Engineer: The target is Holo-[acyl-carrier-protein] synthase from Ignavibacteriota.
Target sequence: MVEGVGIDIIEVSRIQKSIEDYGELFKDKVFTREEKAYCSEKPFPYQHYAARFAAKEAFSKATGTGWNDTFSWQEVEVINEASGKPYLRLRGLALKNVGRKRVFLSLSHSGDYVAAVVVIEG
Starting nanobody, numbered sequentially along the chain: DVQLVESGGGSVQAGGSLRLSCAASGKLSSRYVMGWFRQAPGKEREGVAAGNRATGETYYADSVKGRFTVSLDNAENTVYLQMNSLKPEDTALYYCAADSSGIFSLFAYGDADYWGQGTQVTVSS

Co-folded model of the target and the binder:
């Protein structure tokens, strides 16, 4: 049964501005080393950064907890399969929060916008 | 029903200091973050500094790091912004914000659950 749904939409330009205005500390706190490596190799890296931000936000909303002292941004990582299909790799308290439930991720973009949907199914 | 009330704005010479405060009237959950945005004439509103009430973490825009300090008084539902070594480019209308989604979400969306009316800071050269 579905136990949680989260959606997020954000402008790529807002993520670009956040990275530029709040420096490497923003990037280092929100994105993992592997996510930064993946995104920075792309011709349009900010679209991929925005997709990851939106995915993590959608996950946080699906759990119902928000970003507080329960788990961190670094514990929720977006990984692309060889096919290009994205999924969430969870660690630490984020993983414990989910337990044995299944987590699904879908990403889409149009123009300056990126959307992410996360479904948690028990 | 939450209202944010800023105070402490004013005029100061370059190199001077000001301390802004923002008190929330009403009940704010401990999961709310509080922070400061500013808008100079002809520019978009930008994030300045924020603090997470639950963890105590603070974050700053690169343009103010080392000069501004945000602090929180959770018992009084109040956030402060100590502004030192002020420059003319710091001249702006400063807004207090409170949001339930966390600091990075607040900065990224540039929108919050609650906004103050703003307090003017003017730095003369």
């Amino acid at each position: 049964m579905v136990e949680g749904v989260g959606i997020d939409i954000i402008e790529v330009s807002r993520i670009q501005k956040s990275i530029e205005d709040y420096g490497e500390l923003f990037k280092d706190k929100v994105f993992t080393r592997e996510e930064k490596a993946y995104c920075s190799e792309k011709p349009f890296p900010y679209q991929h950064y925005a997709a990851r931000f939106a995915a993590k936000e959608a996950f946080s909303k699906a759990t119902g907890t928000g970003w507080n002292d329960t788990f961190s941004w670094q514990e929720v990582e977006v990984i692309n399969e060889a096919s290009g299909k994205p999924y969430l790799r969870l660690r630490g308290l984020a993983l414990k929060n989910v337990g044995r439930k299944r987590v699904f991720l879908s990403l889409s973009h149009s123009g300056d916008y990126v959307a992410a949907v996360v479904v948690i199914e028990g | 029903d939450v209202q944010l009330v800023e105070s402490g704005g004013g005029s100061v010479q370059a190199g001077g200091s000001l301390r802004l405060s923002c008190a929330a009237s009403g009940k704010l959950s401990s999961r709310y973050v509080m922070g400061w945005f500013r808008q100079a004439p002809g520019k978009e509103r930008e994030g300045v500094a924020a603090g997470n009430r639950a963890t105590g973490e603070t974050y700053y825009a690169d343009s103010v790091k080392g000069r501004f300090t945000v602090s929180l008084d959770n018992a009084e539902n109040t956030v402060y912004l100590q502004m030192n070594s002020l420059k003319p480019e710091d001249t702006a209308l400063y807004y207090c914000a409170a949001d339930s989604s966390g600091i990075f979400s607040l900065f990224a969306y540039g929108d919050a659950d609650y906004w103050g009316q703003g307090t003017q800071v003017t730095v003369s050269s």
Everything said here about structure or binding is computed by a model, and none of it has been measured. The first mutant is T55K, in CDR2. Is it a neutral change as far as binding goes?

Analyst: No, it's predicted to be beneficial, so K55 is carried forward. In the starting design, T55 has no steady contact with the target. K55 reaches it: its side chain hydrogen-bonds to the backbone of the target's W67 and packs against N68. The likely reason is simply length, since lysine can span a gap that threonine cannot. Elsewhere, the binder's Y109 also comes to pack against the target's D8.

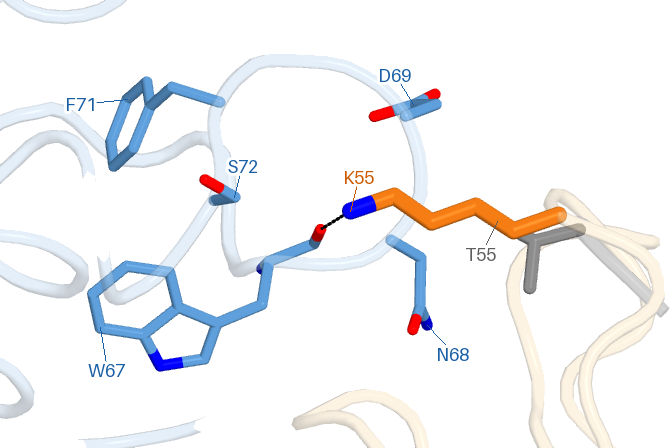
Close-up of T55K, with the old side chain in gray, the new one in orange and target residues including W67, N68 and D69 in blue. These views use one predicted model apiece and draw its polar contacts as dashes; the description keeps to bonds found in a majority of the models.

Engineer: Next, two CDR3 edits together on the T55K design: S105T and A108V. Do they undermine what the best design so far already does well?

Analyst: No, the model has them building on it, and both are kept. T105 keeps the hydrogen bond that S105 makes to the target's E57 and adds packing against that residue. V108 keeps the backbone hydrogen bond to R14, and where A108 packs only on F53, it touches R14, F26 and F53. The extra greasy surface probably suits those two phenylalanines. The edits arrive as a pair, so neither can claim the gain alone.

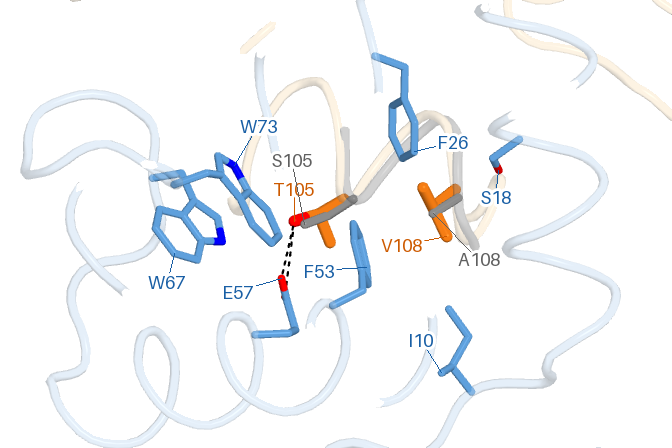
Close-up of S105T and A108V, with target residues including F26, F53 and E57.

Engineer: Now a single CDR3 edit, Y109L. What does it do to the strength of the complex?

Analyst: It weakens it severely, according to the prediction, so Y109 stays. Y109 hydrogen-bonds to the target's D8 and packs against I10 and F53. With L109, the model no longer settles on a reliable placement, so there are no new contacts to read. Leucine is greasy enough for I10 and F53, but it has neither an aromatic ring nor a hydroxyl to offer D8, which probably explains the drop.

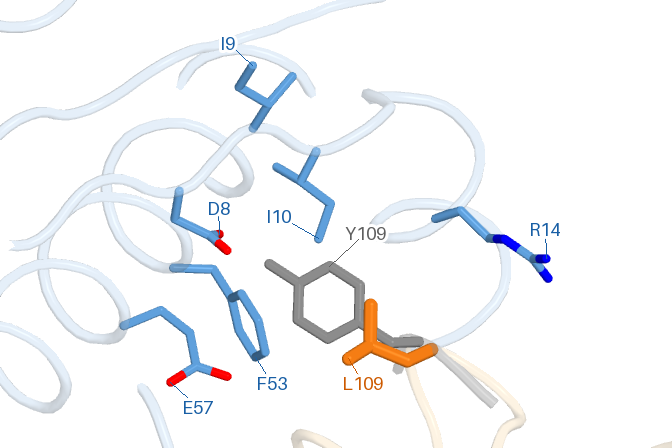
Close-up of Y109L, with target residues including D8, I10 and F53.

Engineer: Staying in CDR3, G102V. Should it be considered a gain-of-binding variant?

Analyst: No, it is predicted to lose binding, and by a large margin. G102 stays. This glycine has no side chain to contribute, but its backbone hydrogen-bonds to the target's N68. With V102 the modelled complex is no longer dependable, and that contact can't be counted on. Valine's greasy bulk is the probable problem.

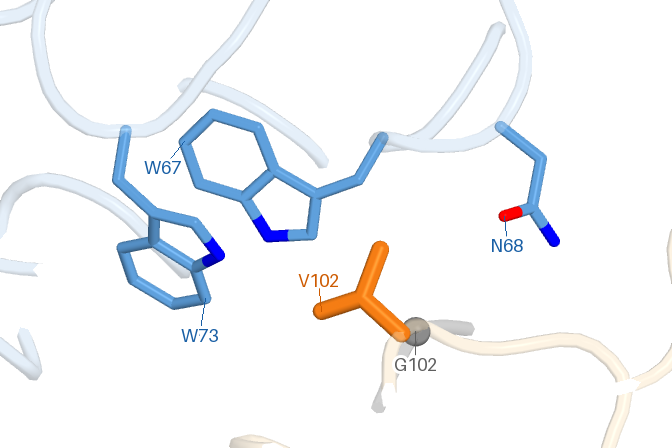
Close-up of G102V, with the target's W67, N68 and W73.

Engineer: Over to CDR1, with R31K. Does binding rise?

Analyst: No, it stays about flat in the predictions, and the best design so far keeps R31. The backbone of residue 31 hydrogen-bonds to the target's N68 with either side chain, and K31 also packs against D69. Both side chains are positively charged, so it is reasonable that they suit the acidic D69 about equally.

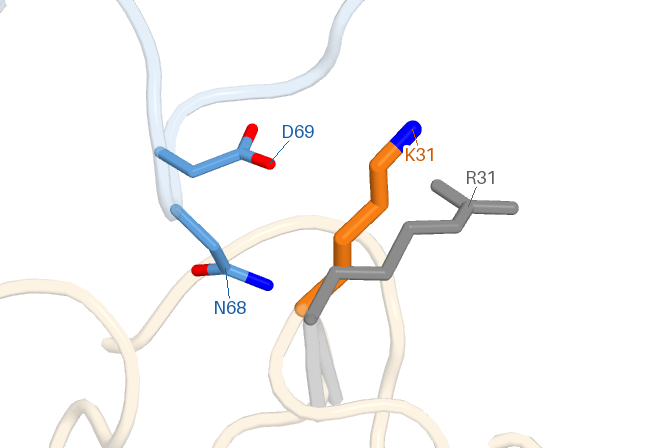
Close-up of R31K, with the target's N68 and D69.

Engineer: This mutant carries four edits: V33Y in CDR1, plus F107V, V108D and Y109I in CDR3. Is it an upgrade?

Analyst: No, it's a steep downgrade by prediction, and none of the four is kept. V33 has only slight contact with N68, but the others matter more: F107 packs on the target's Y22, V108 sits against R14, F26 and F53, and Y109 holds D8, I10 and F53. The model finds no trustworthy arrangement for the mutant. V108D, which puts a charge beside two phenylalanines, is one plausible culprit, though nothing here separates the four.

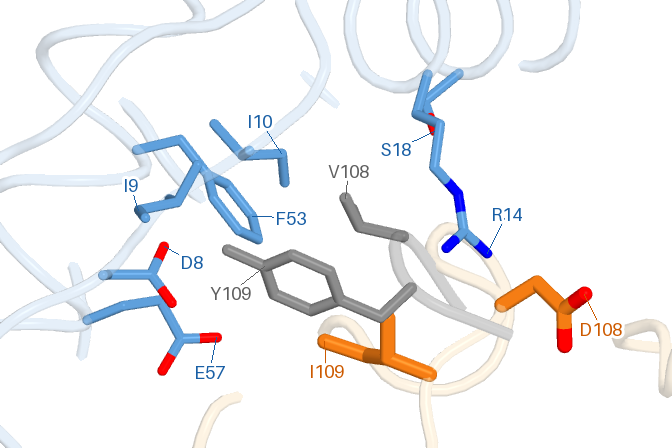
Close-up of V108D and Y109I, with target residues including D8, R14 and F53.

Engineer: A single CDR2 edit, then: Y59F. Is it neutral for binding?

Analyst: No, it's beneficial in the model's ranking, and F59 joins the best design so far. Y59 packs on the target's Y22, L25 and F26, and its side chain also hydrogen-bonds to the backbone of Y22 and F26. F59 gives up those hydrogen bonds and keeps all the packing. The inference is that this greasy patch favors a plain aromatic ring over one carrying a polar hydroxyl.

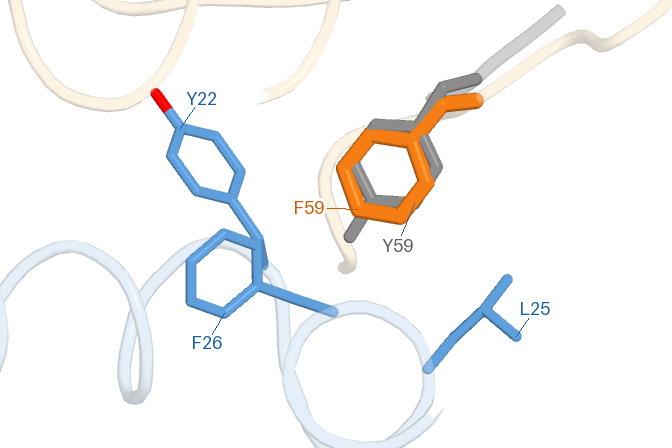
Close-up of Y59F, with the target's Y22, L25 and F26.

Engineer: Four edits again: N52L in CDR2, with D99E, G102K and T105I in CDR3. Do they undermine what the best design so far does well?

Analyst: Yes, badly, if the prediction holds, and all four are dropped. N52 hydrogen-bonds through its side chain to the backbone of the target's N68, D99 and G102 reach N68 through their own backbones, and T105 hydrogen-bonds to E57. The model can't place the mutant with any certainty. Isoleucine can't make T105's side-chain hydrogen bond, which may contribute, but the blame can't be divided.

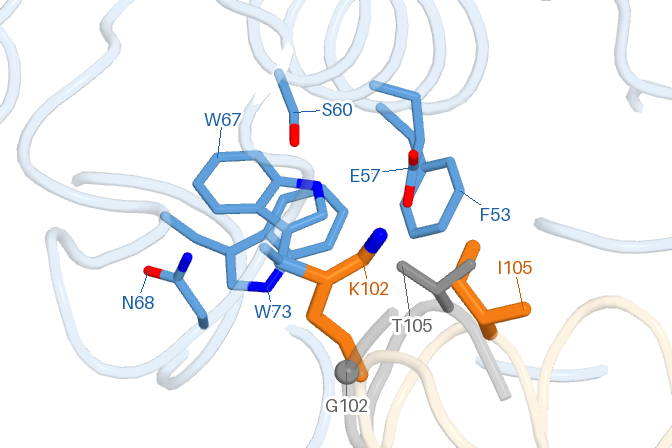
Close-up of G102K and T105I, with target residues including E57, N68 and W73.

Engineer: The next mutant combines Y32T in CDR1, K55Q in CDR2, and G102L and T105Y in CDR3. What does that do to the strength of the complex?

Analyst: It is expected to weaken it greatly, so the best design so far is unchanged. Y32 only grazes N68. K55 does more, hydrogen-bonding to the backbone of the target's W67, T70 and F71, while G102 and T105 hold N68 and E57 as before. No dependable complex is modelled for the mutant. G102L is a natural suspect, because it puts greasy bulk where V102 alone already does great harm, but the other edits can't be cleared.

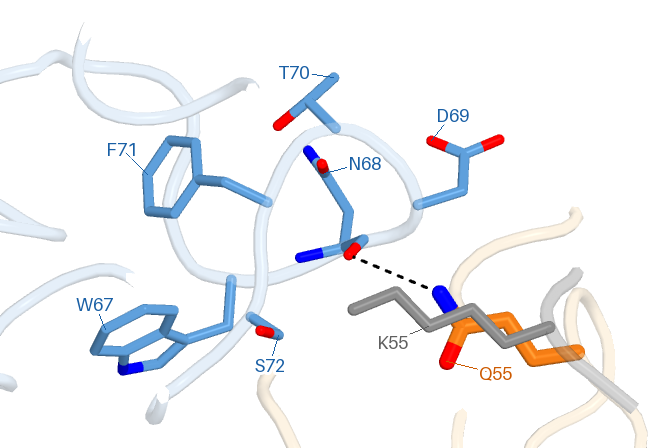
Close-up of K55Q, with target residues including W67, T70 and F71.

Engineer: Another four: K55T and F59Y in CDR2, F104P and T105S in CDR3. Is this a gain-of-binding variant?

Analyst: No, the prediction is a large loss, and nothing is carried forward. The binder also shifts to a different pose. T55 has no steady contact, Y59 now packs on the target's W67 and W73 and hydrogen-bonds to W73, and S105 still hydrogen-bonds to E57. F104, which packs on F26, K29, V30 and W73, becomes a proline that touches nothing steadily. Losing that aromatic ring is a likely part of the trouble, though not a proven one.

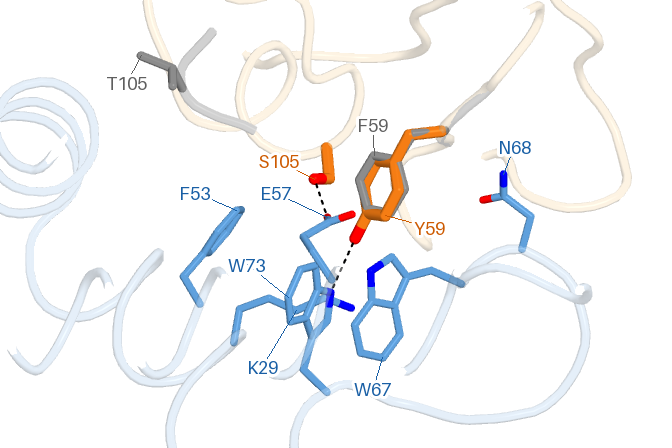
Close-up of F59Y and T105S, with the old binder laid onto the new pose and target residues including E57, W67 and W73.

Engineer: Four more on the best design so far, which still has K55, F59 and T105: K55S in CDR2, and G102S, F104Y and F107L in CDR3. Does binding rise?

Analyst: Yes, it rises in the predictions, and all four edits are kept. On contacts alone that is surprising. S55 has only a faint touch on D69 in place of lysine's hydrogen bonds, and R31 loses its backbone hydrogen bond to N68 and its salt bridge with D69. In return, S102 packs on W67, and L107 adds a backbone hydrogen bond to Y22 while still packing on it. Y104 packs on the same four residues as F104. The contacts don't show which edit brings the gain.

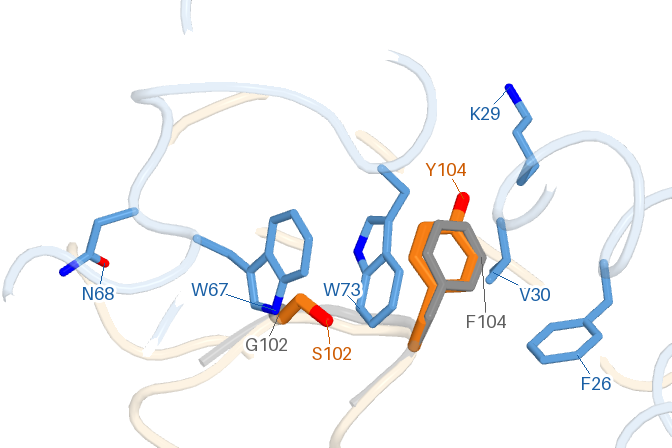
Close-up of G102S and F104Y, with target residues including F26, K29, W67 and W73.

Engineer: On that design, N52M, S55T and E57F in CDR2 with Y109L in CDR3. Is it an upgrade?

Analyst: No, it's a severe downgrade by prediction, and the design stays as it was. The binder's N52, S55 and E57 each have only marginal contact with the target. Y109 does far more, hydrogen-bonding to D8, packing on I10, F53 and the target's E57, and bonding to R14 through its backbone. The mutant has no reliable modelled placement. Since Y109L alone also fails badly, it is the likeliest cause.

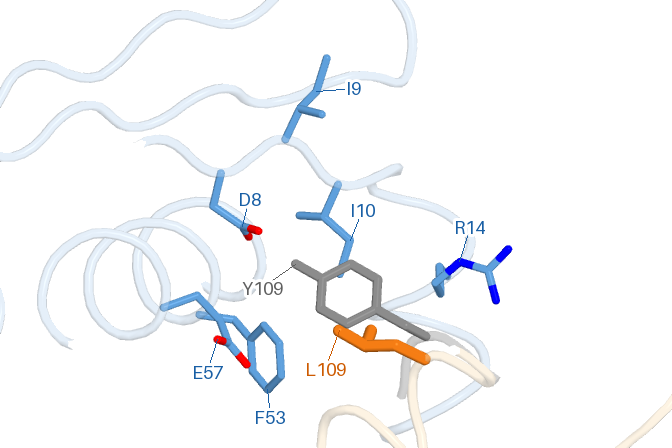
Close-up of Y109L, with the variant laid onto the earlier design's pose and target residues including D8, I10 and F53.

Engineer: N52D and F59Y in CDR2, with T105S and Y109R in CDR3. Is this neutral for binding?

Analyst: No, it's predicted to be detrimental, though less drastically than many of the losses so far. None of it is kept. R109 forms salt bridges with the target's D8 and E57, and the binder's own E57 gains one with K29. Against that, R109 no longer packs on I10 and F53, S105 loses its packing on the target's E57, and V108 loses its backbone hydrogen bond to R14. The new charge pairs probably don't repay the lost greasy contact.

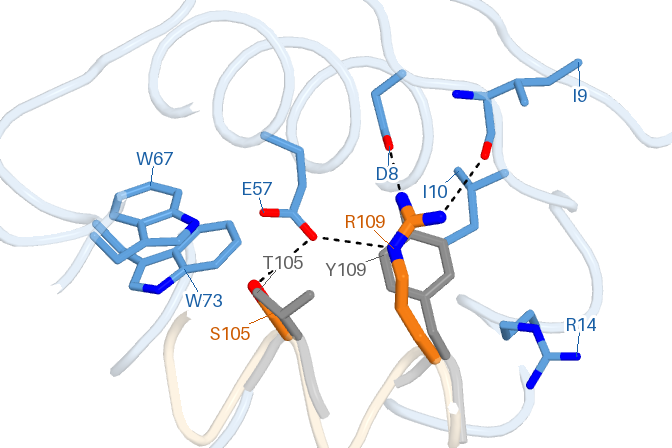
Close-up of T105S and Y109R, with target residues including D8, I9 and E57.

Engineer: A related mutant: F59Y, T105S and Y109R again, now with Y104F instead of N52D. Does it undermine the best design so far?

Analyst: Yes, heavily, in the model's view, and it is set aside. R109 makes the same salt bridges and again gives up the packing on I10 and F53. F104 packs on the same residues as Y104, so its contacts don't explain the drop. Y59 does look worse placed, touching L25 and K29 but no longer Y22 or F26. Why this mutant falls further than the previous one isn't clear.

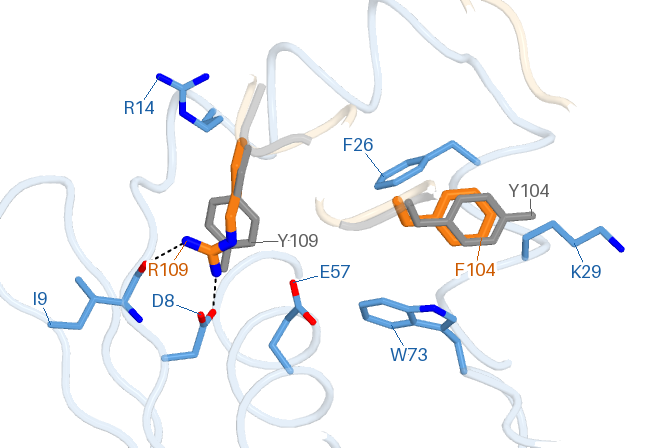
Close-up of Y104F and Y109R, with target residues including D8, K29, E57 and W73.

Engineer: A single edit in CDR3, S102H. What does it do to the strength of the complex?

Analyst: Nothing notable is predicted, so S102 stays. S102 packs on the target's W67. H102 packs on both W67 and W73 and hydrogen-bonds to W73, yet the ranking hardly moves. The contacts don't explain why the additions bring no benefit.

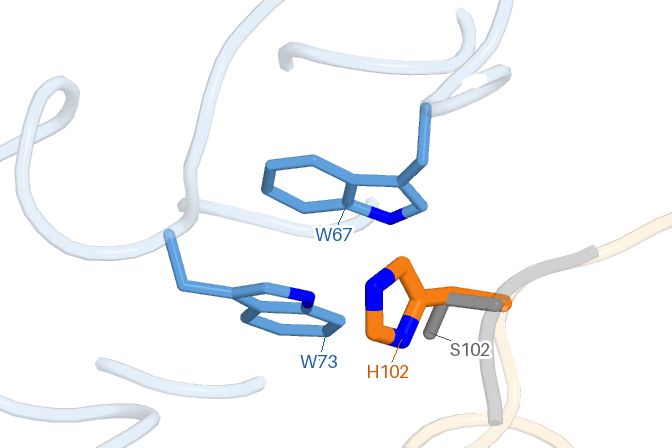
Close-up of S102H, with the target's W67 and W73.

Engineer: And S102V at the same position. Does it gain binding?

Analyst: No, it is predicted to lose binding, and S102 stays again. V102 also packs on both W67 and W73, so the loss isn't for want of contact. Serine and histidine are polar and valine is not, which suggests that a purely greasy side chain is a poor fit here.

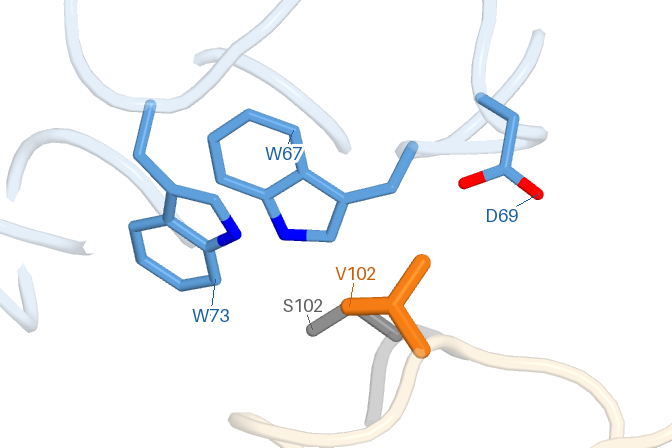
Close-up of S102V, with the target's W67, D69 and W73.

Engineer: Which design finishes as the best, then?

Analyst: The one with S55, F59, S102, Y104, T105, L107 and V108, predicted to be far better than the start.
Final design: DVQLVESGGGSVQAGGSLRLSCAASGKLSSRYVMGWFRQAPGKEREGVAAGNRASGETFYADSVKGRFTVSLDNAENTVYLQMNSLKPEDTALYYCAADSSSIYTLLVYGDADYWGQGTQVTVSS

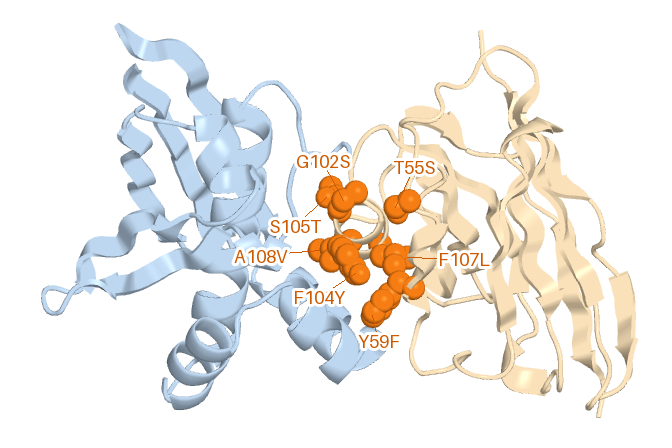
The whole final complex, with the target in pale blue, the binder in pale orange and the side chains that differ from the start as orange spheres.

Engineer: So what does this target want from a binder?

Analyst: The predictions favor a mostly greasy, aromatic interface with a few well-placed polar contacts. Y109 matters most clearly: it needs both its ring and its hydroxyl, for I10, F53 and D8. Leucine alone fails there, and arginine appears only in losing combinations. Position 59 favors phenylalanine against Y22, L25 and F26.

Position 104 wants an aromatic ring over F26, K29, V30 and W73, and tyrosine and phenylalanine make the same contacts. Position 108 appears to want a modest greasy side chain, and 107 one that packs on Y22. At 105, threonine serves E57 well. The evidence for these four comes from combined edits, so it is softer.

At 102, keep the side chain small or polar and avoid valine, which loses in both backgrounds. Position 55 is flexible: lysine helps early on, yet serine sits in the final design. At 31, arginine and lysine look interchangeable. Above all, don't judge an edit by its number of contacts, because several here gain contacts without gaining predicted binding.